# Mutating a minibinder against an acetyltransferase domain containing protein

The target is an acetyltransferase domain containing protein.

Target sequence: MIQYQHWEDSIRILVTDEQHHGSVQVFIPRHTEEKPLDGEGDALIYSLWVGERHRGRGVAKLLMEAAERELKSCGITTVAISWDGRDSPQWVLQWYERLGYEKKAFDYRCCTLLKHL

Starting minibinder sequence: DEEERGRRLRLIDSILVRFRFLYRRGRLSARETIEFMRSSFEEQGLSRFDLLYAIGYFITRYAR

In silico complex, binder last:
């Protein structure tokens, strides 16, 4: 399920698994010169989660693919993700890389990754 | 309970992402910041306790 929320400055997209086992969010600034992270991508994917009983079944990958399809349909060609090592394990960072995201910057246990859609 | 808490946290996260975007562009005064946070939380039906949590979370995660 795909839900849009429109603000004066930006667009929010909520992608929810059909059975509500997980979700992911997308932030798109309305002006193409303004990035959600300073100098990084034209949109931000954030708040990816999957219910504990449904992890390891490809739900997260499906959510990411759906978010990326919506971004493509909106004309967005570059998207960022922030990884925070204080609350996310290293295997998640590696998983983003396997999805085609490239490490862009590392600062104080956080990593910004970027993907060209 | 746990699913409702998760829903509230995801709403808070969306507000904080938007706030960080506006804040870093210098588009919010201190007074405007308070009003933005208060009105955004009211719009989504979030309590003042949710707001206190968000303030602490923002300081630790986004204020760098």
């Amino acid at each position: 399920m795909i839900q849009y929320q429109h603000w004066e400055d930006s667009i929010r997209i909520l992608v929810t698994d059909e059975q509500h086992h997980g979700s992911v969010q997308v932030f798109i600034p309305r002006h193409t010169e303004e990035k959600p992270l300073d100098g990084e991508g034209d949109a931000l994917i954030y708040s990816l989660w999957v219910g504990e009983r449904h992890r390891g079944r490809g739900v997260a990958k499906l959510l990411m693919e759906a978010a990326e399809r919506e971004l493509k349909s909106c004309g967005i060609t570059t998207v960022a993700i922030s990884w925070d090592g204080r609350d996310s394990p290293q295997w998640v960072l590696q998983w983003y890389e396997r999805l085609g995201y490239e490490k862009k910057a590392f600062d104080y246990r956080c990593c910004t990754l970027l993907k060209h859609l | 309970d746990e699913e409702e808490r998760g829903r509230r946290l995801r709403l808070i996260d969306s507000i904080l992402v938007r706030f960080r975007f506006l804040y870093r562009r210098g588009r919010l005064s201190a007074r405007e910041t308070i009003e933005f946070m208060r009105s955004s939380f009211e719009e989504q039906g979030l309590s003042r306790f949710d707001l206190l949590y968000a303030i602490g979370y923002f300081i630790t995660r986004y204020a760098r």

All structures and binding effects here are computed rather than measured, so they may be mistaken.

## F19Y

F19Y is expected to reduce affinity sharply compared with the starting design, which remains the running best. Binder Phe19, in helix 1, has no consistent contact with the target, yet with tyrosine there the binder cannot be placed reliably. The added hydroxyl might disturb the binder's own packing, but the contacts offer no explanation.

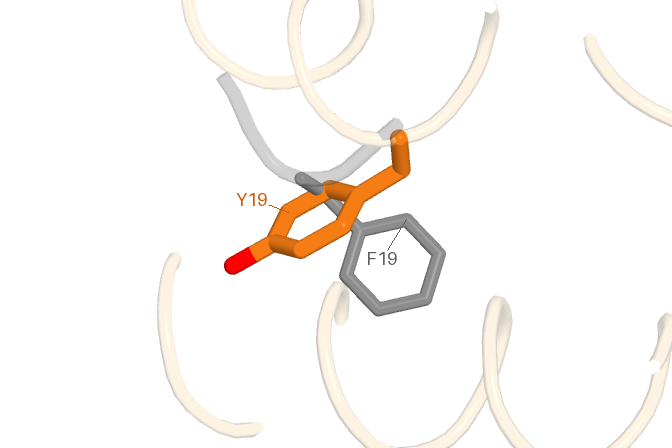
F19Y with the old side chain in gray and the new in orange; target residues, blue in these close-ups, are too distant to appear here. Each close-up shows one of several predicted models, with close polar atoms joined by dashes; the text goes by what most predictions agree on, which may be fewer bonds.

## L9R

With L9R, affinity is expected to be enhanced, and this variant becomes the running best. Neither leucine nor arginine at this helix 1 position steadily touches the target. Elsewhere, binder Arg10 now rests against target Leu14, binder Phe21 reaches target Pro36, and binder Arg64 no longer sits near the like charge of target Arg86. Closer packing and less repulsion could account for the gain, as indirect effects.

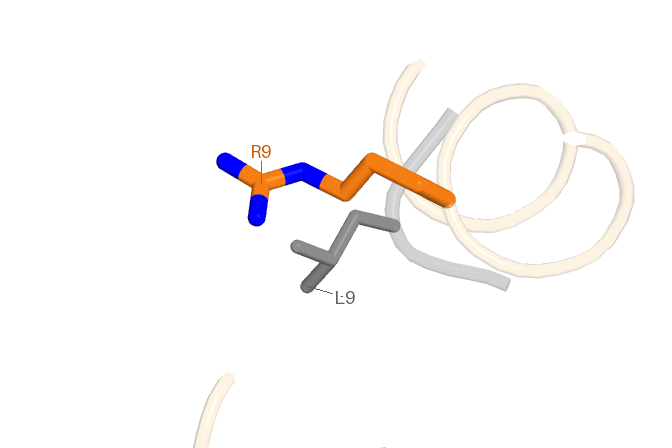
L9R, with no target residue near enough to draw.

## D13V and R18L

Together, D13V and R18L are expected to reduce affinity greatly, so neither is kept. In helix 1 of the running best, Asp13 hydrogen-bonds to target Ser47, while Arg18 forms a salt bridge with target Asp9 and lies against target Trp7 and Phe27. The variant has no dependable binding arrangement. Valine and leucine side chains cannot make those polar interactions, which is a plausible cause, though the two mutations' effects cannot be separated.

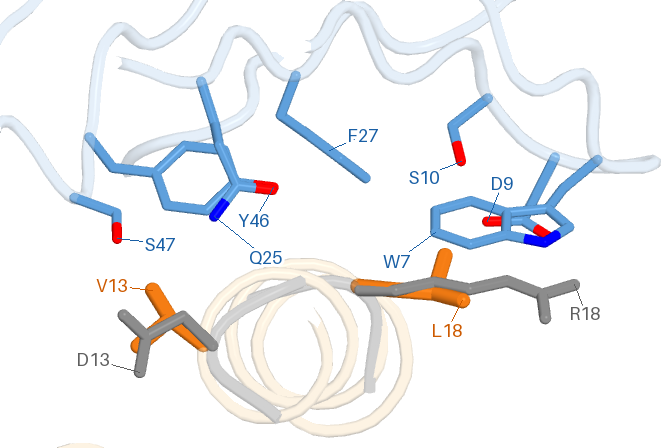
D13V and R18L overlaid on the earlier design's pose, near target Trp7, Asp9, Phe27, Tyr46 and Ser47.

## I59L

I59L is expected to leave affinity about the same. This helix 3 position makes no lasting target contact with either side chain, and the swap preserves size and hydrophobicity. Binder Arg25 picks up a hydrogen bond to the backbone of target Lys35, without evident benefit. The running best keeps Ile59.

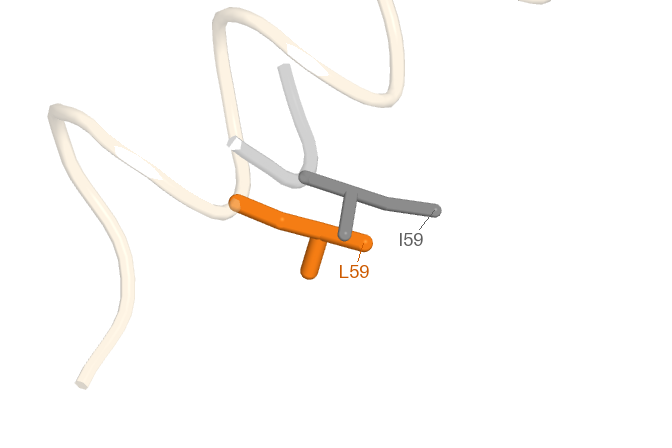
I59L, with no target residue in drawing range.

## R64Q

Little change in affinity is expected from R64Q, and the running best stands. The binder's C-terminal residue has no steady target contact before or after. Arg64 is already clear of target Arg86 in the running best, so there may be little repulsion left to relieve. The hydrogen bond from binder Arg25 to the target Lys35 backbone appears here too.

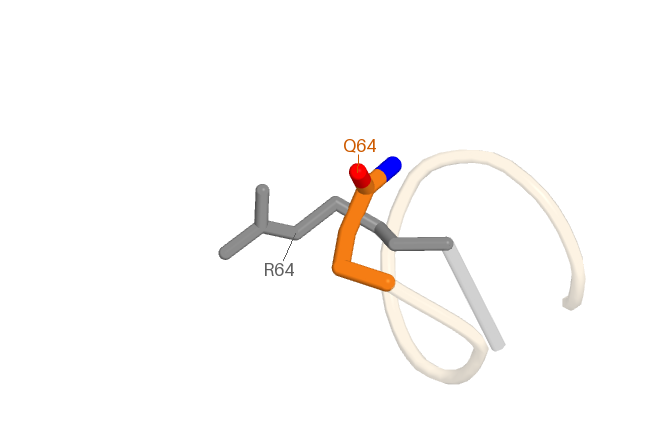
R64Q, with no target residue close enough to show.

## R10H and R18Y

The pair R10H and R18Y is expected to reduce affinity severely and is dropped. Binder Arg10 contacts target Leu14 and hydrogen-bonds through its backbone to target Gln25, while binder Arg18 engages target Trp7, Asp9 and Phe27. With both replaced, no convincing complex emerges. Tyrosine cannot form the salt bridge to Asp9, and histidine lacks arginine's reach, so either mutation could contribute.

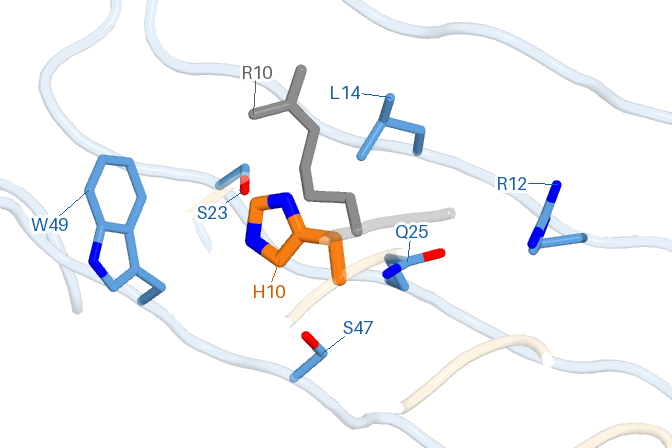
R10H among target Arg12, Leu14, Gln25 and Trp49.

## R25K

R25K is expected to enhance affinity, and it joins L9R in the running best. At the end of helix 1, binder Arg25 leans against target Glu34. Lysine keeps that contact and adds a hydrogen bond to the backbone of target Lys35. The shorter side chain may fit this loop better while preserving the positive charge. The bond is probably only part of the reason, since Arg25 makes it in the I59L and R64Q variants without a gain.

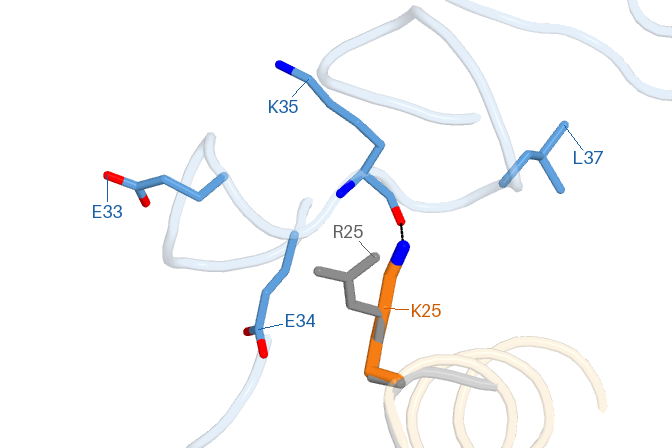
R25K beside target Glu33, Glu34, Lys35 and Leu37.

## R18K

R18K is expected to reduce affinity, so Arg18 stays. The binder's arginine lies across target Trp7 and Phe27 and pairs with target Asp9, whereas lysine retains only the Trp7 contact. Binder Arg27 forms a new salt bridge with Asp9, apparently without making up the loss. Charge alone seems insufficient here: arginine's broad, flat guanidinium group can both lie against aromatic rings and pair with a carboxylate.

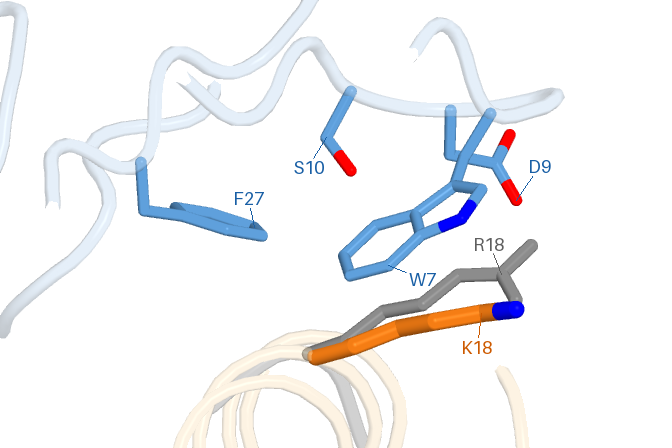
R18K with target Trp7, Asp9, Ser10 and Phe27.

## S29T

Affinity is expected to hold steady with S29T, which is not carried forward. Neither residue makes a persistent target contact from this loop between the binder's first two helices. Threonine keeps the hydroxyl, and its extra methyl group appears to be tolerated.

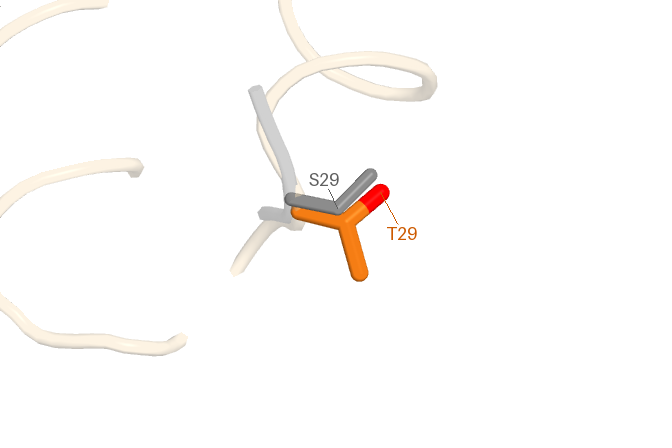
S29T, with the target too far away to be drawn.

## F21Y and K25R

Combining F21Y with K25R is expected to reduce affinity, leaving the running best unchanged. Binder Phe21 nestles among target Phe27, Pro29, Glu34, Lys35 and Pro36. Tyrosine keeps the contacts with Phe27 and the prolines and hydrogen-bonds to Glu34, but loses the packing against Glu34 and Lys35.

Meanwhile, binder Arg25 only grazes target Glu34 and lacks lysine's bond to the target Lys35 backbone, and binder Arg27 loses its salt bridge to Glu34. The new hydrogen bond may come at the cost of the wider fit to this loop. Because K25R undoes an earlier gain, the loss cannot be pinned on tyrosine.

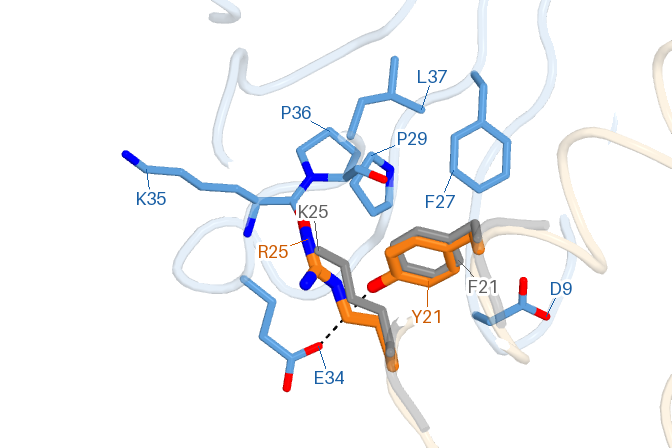
F21Y and K25R with target Phe27, Pro29, Glu34, Lys35 and Pro36.

## Q44N

For Q44N, the expected affinity is essentially unchanged. The mutation shortens an amide side chain in binder helix 2, where neither version consistently meets the target. The running best retains Gln44.

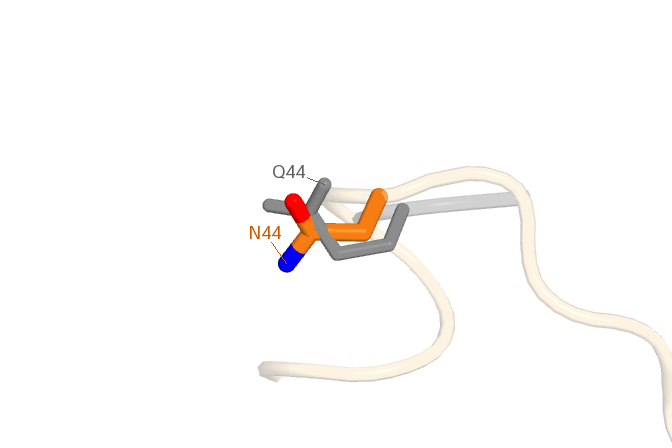
Q44N, without any target residue near enough to include.

## A30L and R64Q

A30L and R64Q together are expected to enhance affinity, and both enter the running best. Neither position 30, in helix 2, nor position 64 has a steady target contact before or after. The interface does change at binder Lys25, which gains a hydrogen bond to the backbone of target Leu37.

Leu30 might adjust the binder's internal packing and so help position the end of helix 1. R64Q made little difference on an earlier background, but A30L is never tested alone, so the gain belongs to the pair.

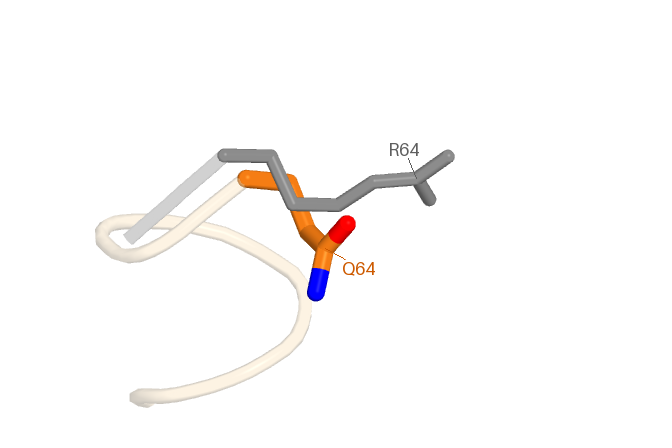
R64Q in this variant, with no target residue within drawing distance.

## Y57K

Y57K is expected to have little effect on affinity and is not adopted. In helix 3, binder Tyr57 hydrogen-bonds to target Asp87, which lysine only brushes despite its opposite charge. New contacts appear between binder Glu2 and target Trp49, and between binder Val17 and target Leu44. These may offset the loss, or the hydrogen bond may contribute little.

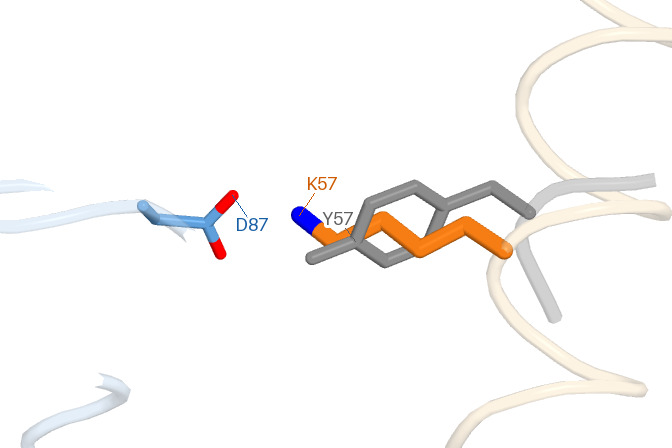
Y57K next to target Asp87.

## R10A and R61D

Reduced affinity is expected when R10A and R61D are combined, and the running best keeps both arginines. Binder position 10 still hydrogen-bonds to target Gln25 as alanine, since that bond uses the binder's backbone. In helix 3, binder Arg61 forms salt bridges with target Asp84 and Asp87 while lying against the like-charged target Arg86. Aspartate instead pairs with Arg86, gives up the original bridges and sits near the negative Asp84.

Binder Lys25 also loses its bond to target Leu37, while binder Glu2 gains contact with target Gly51. Reversing the charge beside a mostly acidic patch looks like a poor trade, although R10A may share responsibility.

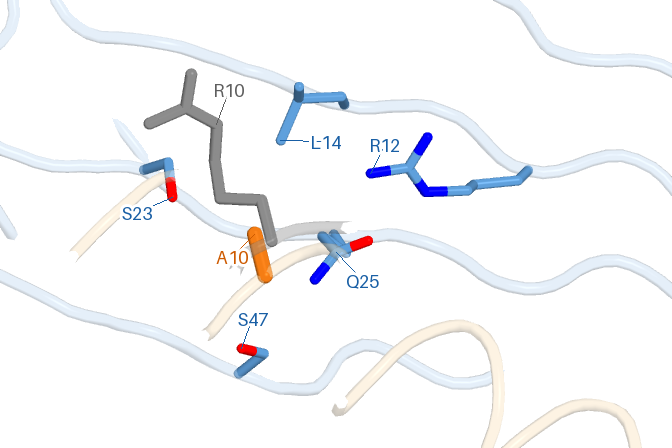
R10A with target Arg12, Leu14, Ser23, Gln25 and Ser47.

## F49G and Y57K

F49G with Y57K is expected to reduce affinity drastically, and the variant is discarded. Binder Phe49, in helix 3, has no regular target contact, while binder Tyr57 bonds to target Asp87. After the mutations, the binder's placement is uncertain. Y57K alone changes little on this same background, which points to F49G or its combination with Y57K. Replacing a large aromatic residue with flexible glycine could weaken the helix and its packing within the binder.

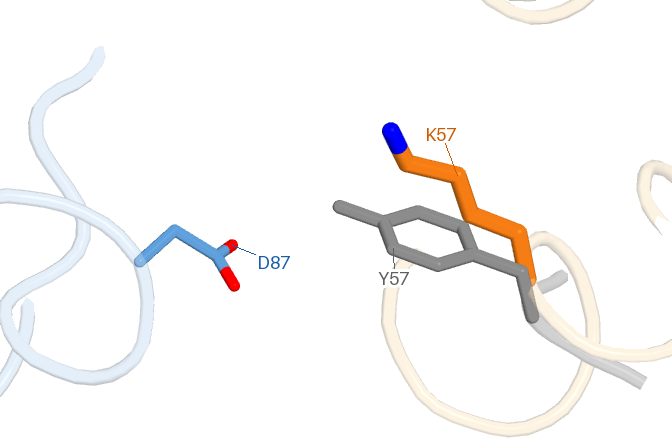
Y57K near target Asp87, with the variant superimposed on the earlier design's pose.

## F21V

F21V is expected to reduce affinity by a wide margin, so Phe21 is retained. The binder's ring spans target Phe27, Pro29 and the stretch from Glu34 to Pro36, and with valine no reliable binding mode is found. Valine is hydrophobic too, but it is probably too short to cover this surface, and its branched shape is less favorable in a helix.

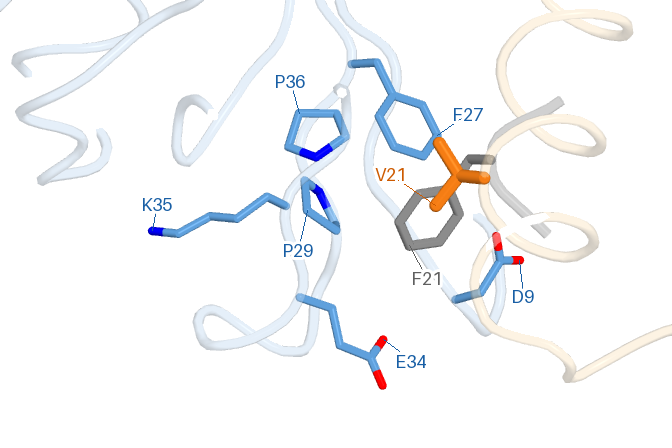
F21V with target Phe27, Pro29, Glu34, Lys35 and Pro36.

## The resulting design

The best design overall carries L9R, R25K, A30L and R64Q. Together they are expected to enhance affinity greatly over the start, and the interface is modelled with confidence.

Final sequence: DEEERGRRRRLIDSILVRFRFLYRKGRLSLRETIEFMRSSFEEQGLSRFDLLYAIGYFITRYAQ

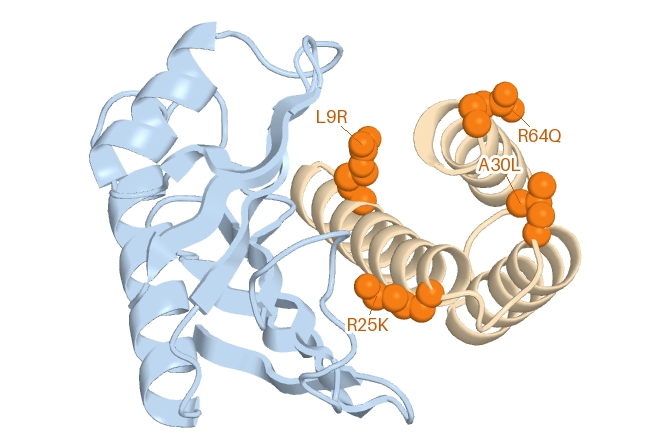
The whole final complex, with the target in pale blue, the binder in pale orange and side chains that differ from the start as orange spheres.

## What this target wants from a binder

The predictions favor an interface carried mainly by binder helix 1, with the clearest evidence at positions 18 and 21. Arginine suits position 18, where it meets target Trp7, Phe27 and Asp9 more fully than lysine does. Position 21 favors a large aromatic side chain, phenylalanine, against target Phe27, Pro29 and Pro36. Binder Val17 adds hydrophobic contact with target Phe27 and Tyr46, and binder Asp13 supplies a hydrogen bond to target Ser47, though neither is tested alone.

Around the target loop from Glu34 to Asp38, the models favor positive side chains. Binder Lys25 is preferred to arginine and bonds to the loop's backbone, while binder Arg24 and Arg27 pair with target Asp38 and Glu34, respectively. On helix 3, binder Arg61 complements target Asp84 and Asp87, whereas Tyr57 appears replaceable.

The predictions argue against shrinking Phe21 or replacing Arg18. Less certainly, since the evidence comes from paired mutations, they also discourage a hydrophobic residue at 13, an acid at 61 or glycine at 49. Positions away from the target need care as well: the favored design has Arg9, Leu30 and Gln64, and it keeps Phe19, where even an added hydroxyl is predicted to cost a great deal of affinity.